The target is the DIX domain of human segment polarity protein dishevelled homolog DVL-3.

Target sequence: MGETKIIYHLDGQETPYLVKLPLPAERVTLADFKGVLQRPSYKFFFKSMDDDFGVVKEEISDDNAKLPCFNGRVVSWLVSAE

Starting antibody Fv, numbered sequentially along each chain: VH: QVQLQESGPGLVKPSETLSLTCTVSGFSVSDDGWHWVRQAPGKGLEWLGVILIAGETQYNTPFTSRLTISVDTSKNQFSLKLSSVTAADTAVYYCARQHIFGLDHWGQGTLVTVSS VL: EIVLTQSPDFQSVTPKEKVTITCRASQSVHRFLHWYQQKPDQSPKLLIKHASTLASGIPSRFSGSGSGTDFTLTINSLEAEDAATYYCQQGFDAPQTFGQGTKLEIK

All structures and binding effects here are computed predictions, and none has been tested in the lab.

## Round 1: Heavy-chain E56A

Does heavy-chain E56A improve or worsen binding?

Result: It worsens predicted binding. The glutamate rests against target P40 and S41 and hydrogen-bonds to both the backbone and side chain of S41. Alanine's methyl group cannot make those bonds, which probably explains the loss, although the variant has no reliable modeled pose. The starting sequence remains the working design.

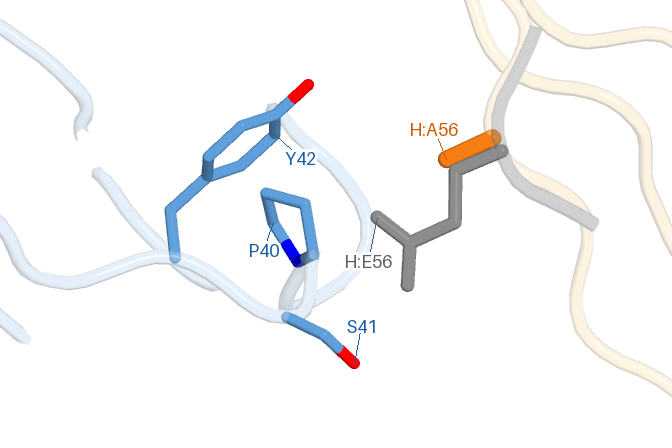
Heavy-chain E56A overlaid on the earlier pose near target P40, S41 and Y42, with the old side chain gray, the new one orange and target residues blue. Here and below, any dashes link polar atoms that lie close in one sampled model; the text follows the consensus of the predictions, so the two can differ.

## Round 2: Heavy-chain G33Y, light-chain F32R

Do heavy-chain G33Y and light-chain F32R strengthen binding?

Result: No, predicted binding gets weaker, and both are dropped. Heavy-chain G33 only grazes target Q38, while light-chain F32 lies against the target helix at D32, G35 and V36. Added bulk or charge could be responsible, but the variant's placement is too uncertain to tell.

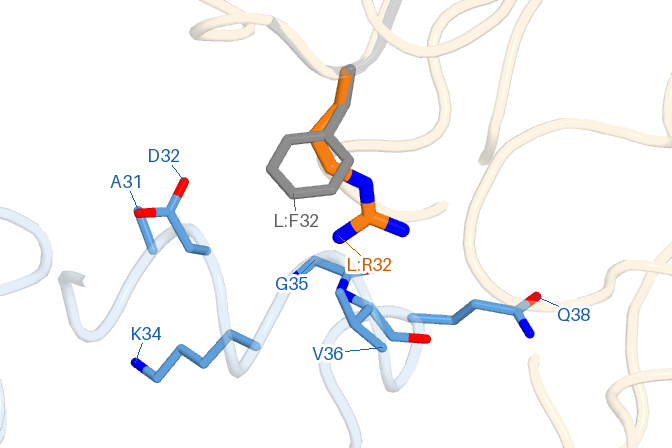
Light-chain F32R overlaid on the earlier pose beside target A31, D32, G35 and V36.

## Round 3: Heavy-chain I100L, light-chain Q96N

Do heavy-chain I100L and light-chain Q96N sacrifice binding strength?

Result: No, predicted strength improves, and both enter the working design. Heavy-chain I100 touches target V19 and V36, whereas leucine keeps only V36. Light-chain Q96 hardly reaches target Q38, but the shorter asparagine hydrogen-bonds to it.

Target Q38 also gains a hydrogen bond from heavy-chain Q58, while losing its bond to heavy-chain H35 and its packing with heavy-chain Q98. A better-placed amide may drive the gain, though this round cannot separate the two mutations.

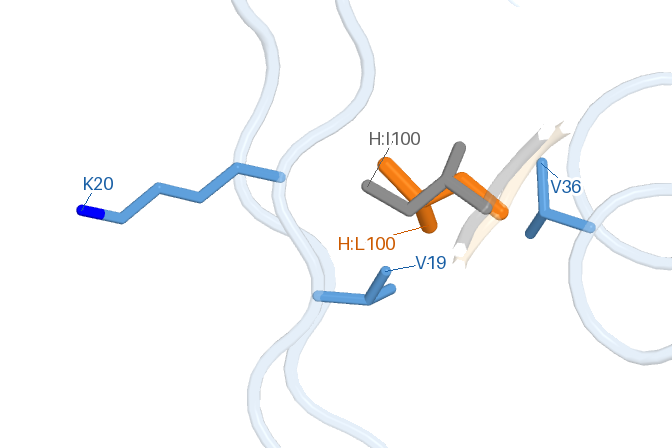
Heavy-chain I100L with target V19, K20 and V36.

## Round 4: Heavy-chain E56T and L100D

Is heavy-chain E56T with L100D a gain or a loss for binding?

Result: Seemingly a large loss, by prediction, so neither is kept. No dependable pose emerges. Threonine may be too short to replace the glutamate's hydrogen bonds to target S41, and aspartate puts a charge where leucine meets the nonpolar target V36.

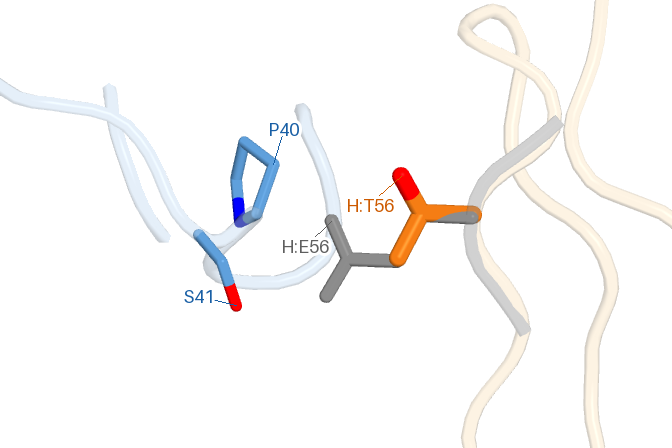
Heavy-chain E56T overlaid on the earlier pose near target P40 and S41.

## Round 5: Heavy-chain H35W

Does heavy-chain H35W improve or worsen binding to the target?

Result: It worsens predicted binding, and histidine stays. In the working design, the histidine only brushes target Q38. Tryptophan's larger ring may crowd this spot, but its contacts cannot be modeled with confidence.

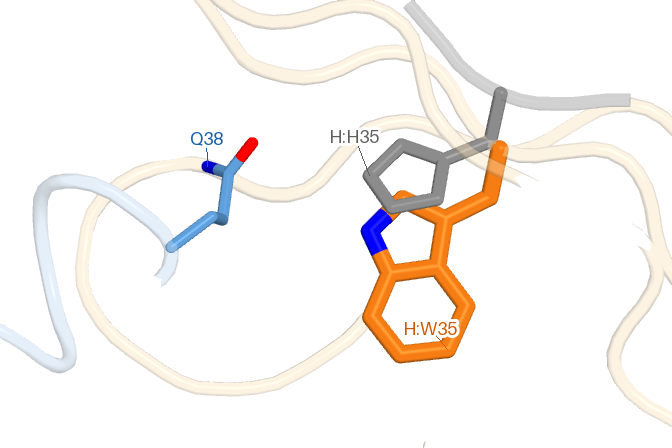
Heavy-chain H35W beside target Q38.

## Round 6: Heavy-chain L100I, light-chain N96I

Do heavy-chain L100I and light-chain N96I strengthen binding?

Result: No, predicted binding gets much weaker, and the pair is set aside. The variant has no trustworthy pose. The heavy-chain mutation merely restores the starting residue beside target V36, so suspicion falls on light-chain I96, whose side chain cannot make asparagine's hydrogen bond to target Q38.

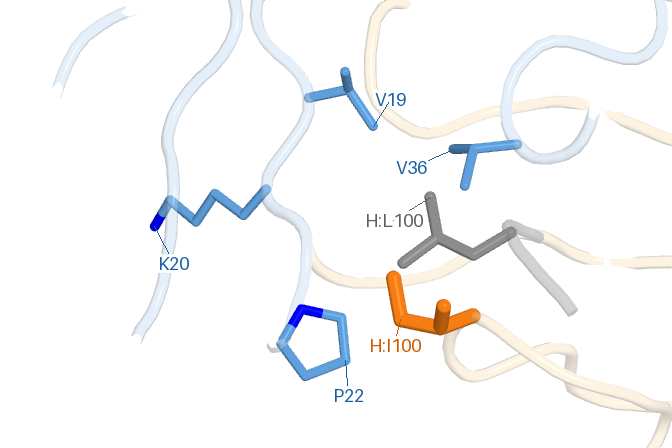
Heavy-chain L100I with target V19, K20, P22 and V36.

## Round 7: Heavy-chain H35S and L52T

Do heavy-chain H35S and L52T sacrifice binding strength?

Result: Yes, a great deal of predicted strength is lost, and the working design stands. Heavy-chain L52 sits against target Q38 and P40, while heavy-chain H35 has little contact with Q38. Shrinking both may leave this loop poorly supported, though the new pose is too uncertain to confirm that.

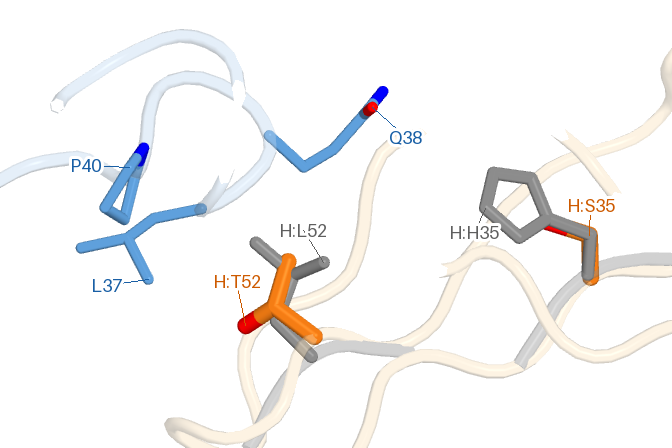
Heavy-chain L52T and H35S overlaid on the earlier pose near target L37, Q38 and P40.

## Round 8: Light-chain F32Q

Is light-chain F32Q a gain or a loss for binding?

Result: A large predicted gain, and it joins the working design. Phenylalanine covers target A31, D32, G35 and V36. Glutamine keeps the G35 contact and hydrogen-bonds to target D32.

The heavy chain shifts its contacts too. Target R39 now packs with heavy-chain L52, hydrogen-bonds to the backbone of heavy-chain I53 and forms a salt bridge with heavy-chain E56. In exchange, L52 and E56 leave target P40, and E56 loses its bond to the target S41 backbone. Removing the bulky ring may let the whole antibody settle differently.

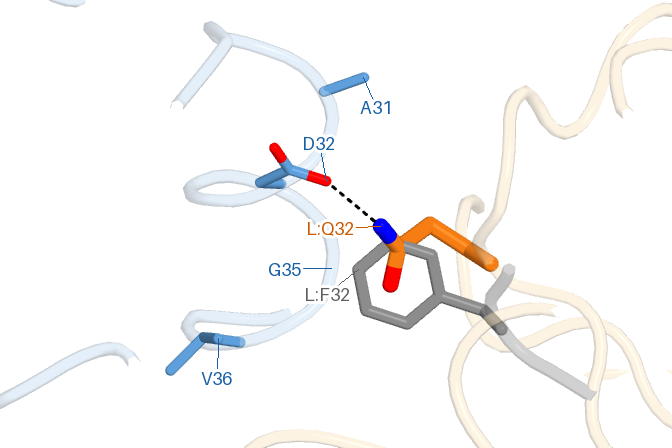
Light-chain F32Q with target A31, D32, G35 and V36.

## Round 9: Light-chain D93E

Does light-chain D93E improve or worsen binding?

Result: Neither; the prediction looks neutral, so aspartate stays. Although it pairs with target R39 in the starting design, it now only skims target P40. Glutamate likewise just grazes target Q38, and heavy-chain Q98 loses packing there. Keeping the same charge at a lightly engaged position seems to matter little.

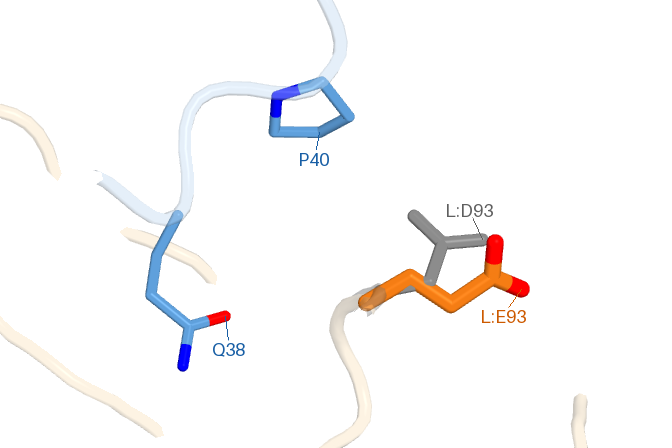
Light-chain D93E near target Q38 and P40.

## Round 10: Light-chain Q32I

Does light-chain Q32I strengthen binding?

Result: Yes, it strengthens predicted binding and is carried forward. Isoleucine gives up the hydrogen bond to target D32, keeps target G35 and adds packing against target A31. Elsewhere, heavy-chain F101 loses contact with target L23, and the light-chain G91 backbone loses a hydrogen bond to target Q38.

Glutamine's hydrogen bond therefore appears dispensable. Both glutamine and isoleucine outrank phenylalanine, suggesting that these small helix residues suit a less bulky partner, especially a nonpolar one.

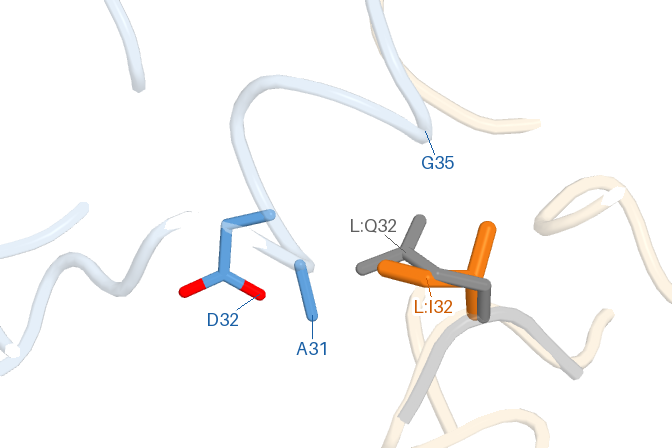
Light-chain Q32I with target A31, D32 and G35.

## Round 11: Heavy-chain A54G

Does heavy-chain A54G sacrifice binding strength?

Result: No, predicted strength is about the same. Alanine makes only glancing contact with target L10 and Y17, and glycine still brushes Y17. The methyl group seems to contribute little, but removing it brings no clear benefit, so alanine stays.

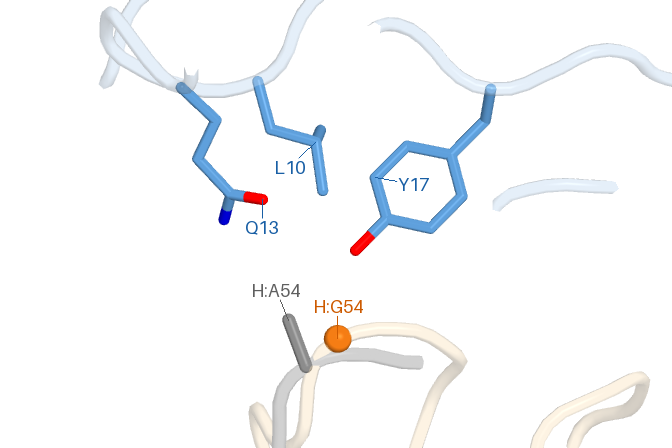
Heavy-chain A54G near target L10, Q13 and Y17.

## Round 12: Light-chain H50I and F92Q

Is light-chain H50I with F92Q a gain or a loss for binding?

Result: It is predicted to be a loss, and neither is kept. Light-chain H50 leans on target L23 and hydrogen-bonds to target D32, whereas isoleucine scarcely reaches L23. Light-chain F92 covers target A31, K34 and D63, whereas glutamine only grazes the first two.

Heavy-chain F101 and light-chain R31 pick up contacts with target L23, and R31 also bonds to the target R27 backbone. These apparently fail to compensate.

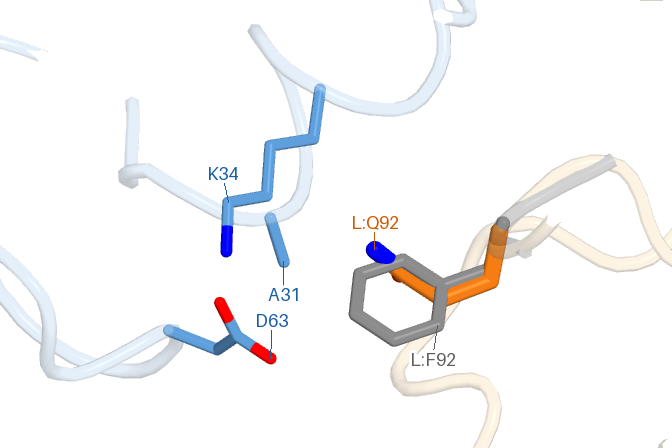
Light-chain F92Q with target A31, K34 and D63.

## Round 13: Heavy-chain E56Y, light-chain H30R

Do heavy-chain E56Y and light-chain H30R improve or worsen binding?

Result: They greatly worsen predicted binding and are dropped. Tyrosine lies against target R39 and Y42 but lacks the glutamate's salt bridge to R39 and hydrogen bond to Y42. Heavy-chain L52 and Q98 also lose packing on this loop, while heavy-chain Q58 gains some at target P40.

Light-chain R30 keeps histidine's contact with target A31 and hydrogen bond to target N64, and adds a salt bridge to target D63. That makes the lost glutamate the likelier cause, though neither mutation is tested alone.

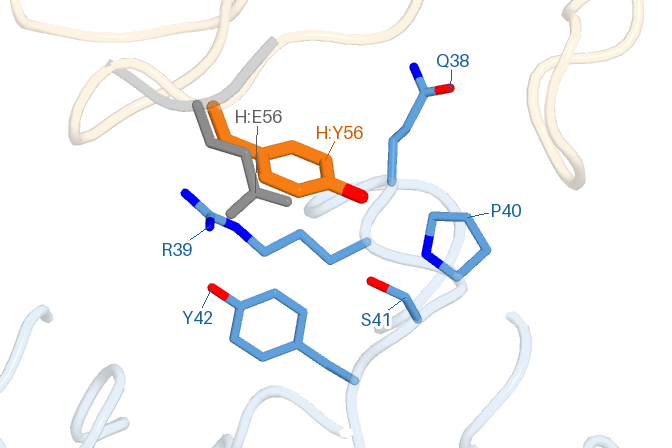
Heavy-chain E56Y beside target Q38 through Y42.

## Round 14: Heavy-chain L100R, light-chain F92Q

Do heavy-chain L100R and light-chain F92Q strengthen binding?

Result: No, predicted binding gets far weaker, leaving the working design unchanged. Arginine touches target V19 in place of leucine's P22 and V36. Glutamine trades phenylalanine's packing for a hydrogen bond to target D63 and a backbone hydrogen bond to target R39.

Meanwhile, heavy-chain L52, I53 and E56 lose their hold on target R39, and the older contacts with target P40 and S41 return. This reverses the shift seen in round 8, which may explain part of the loss.

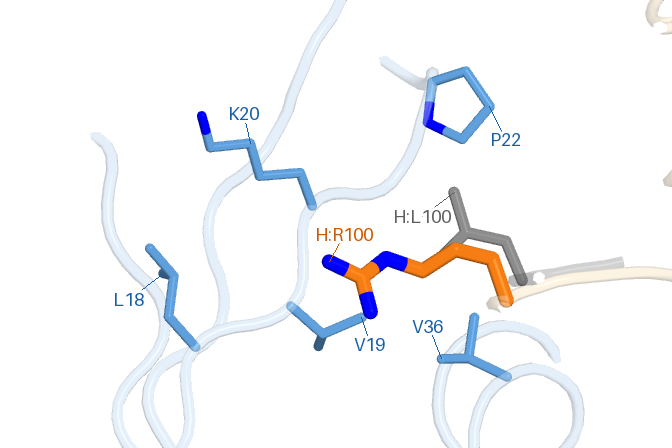
Heavy-chain L100R with target V19, P22 and V36.

## Round 15: Heavy-chain Q98V

Does heavy-chain Q98V sacrifice binding strength?

Result: Yes, predicted strength is sacrificed, so glutamine stays. It hydrogen-bonds to the target G35 backbone and both bonds to and packs against target Q38. Valine, shorter and nonpolar, makes no lasting target contact. Among other small shifts, the light-chain G91 backbone regains its bond to target Q38, apparently without making up the difference.

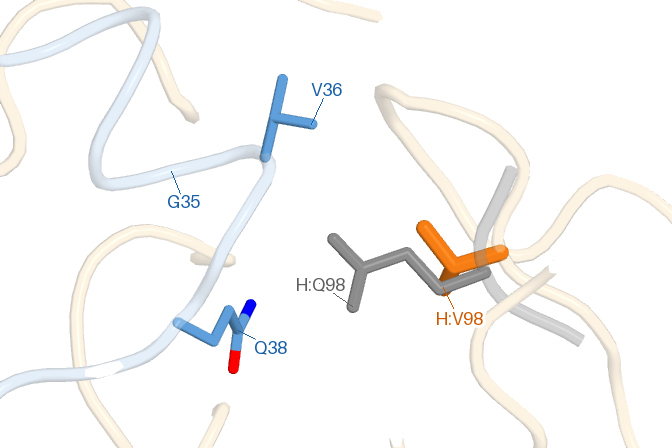
Heavy-chain Q98V with target G35, V36 and Q38.

## What the predictions favor

The best design is the one from round 10, carrying heavy-chain I100L and light-chain F32I and Q96N. Its interface is modeled with confidence, and its predicted binding is far better than the start's.

Final sequence: VH: QVQLQESGPGLVKPSETLSLTCTVSGFSVSDDGWHWVRQAPGKGLEWLGVILIAGETQYNTPFTSRLTISVDTSKNQFSLKLSSVTAADTAVYYCARQHLFGLDHWGQGTLVTVSS VL: EIVLTQSPDFQSVTPKEKVTITCRASQSVHRILHWYQQKPDQSPKLLIKHASTLASGIPSRFSGSGSGTDFTLTINSLEAEDAATYYCQQGFDAPNTFGQGTKLEIK

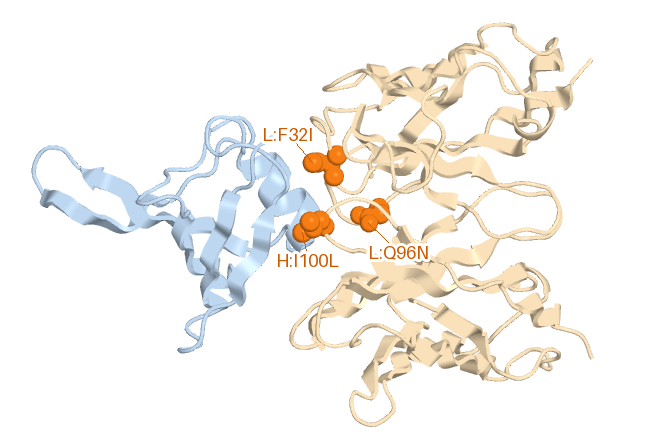
The final complex, with the target pale blue, the binder pale orange and side chains that differ from the start as orange spheres.

Along the target helix, the predictions favor nonpolar packing of the appropriate size: isoleucine at light-chain 32 against target A31 and G35, leucine at heavy-chain 100 against target P22 and V36, and an aromatic ring at light-chain 92. Around target Q38, they favor hydrogen-bonding amides at heavy-chain 98 and light-chain 96. At target R39, they favor glutamate at heavy-chain 56, supported by heavy-chain L52 and I53. The evidence for heavy-chain 52 and 100 and light-chain 92 and 96 comes from paired mutations, so it is less certain.

The predictions discourage replacing that glutamate, making either amide nonpolar, placing a charge at heavy-chain 100, or using a bulky ring at light-chain 32 or heavy-chain 35. Conservative mutations at heavy-chain 54 and light-chain 93 are expected to make little difference.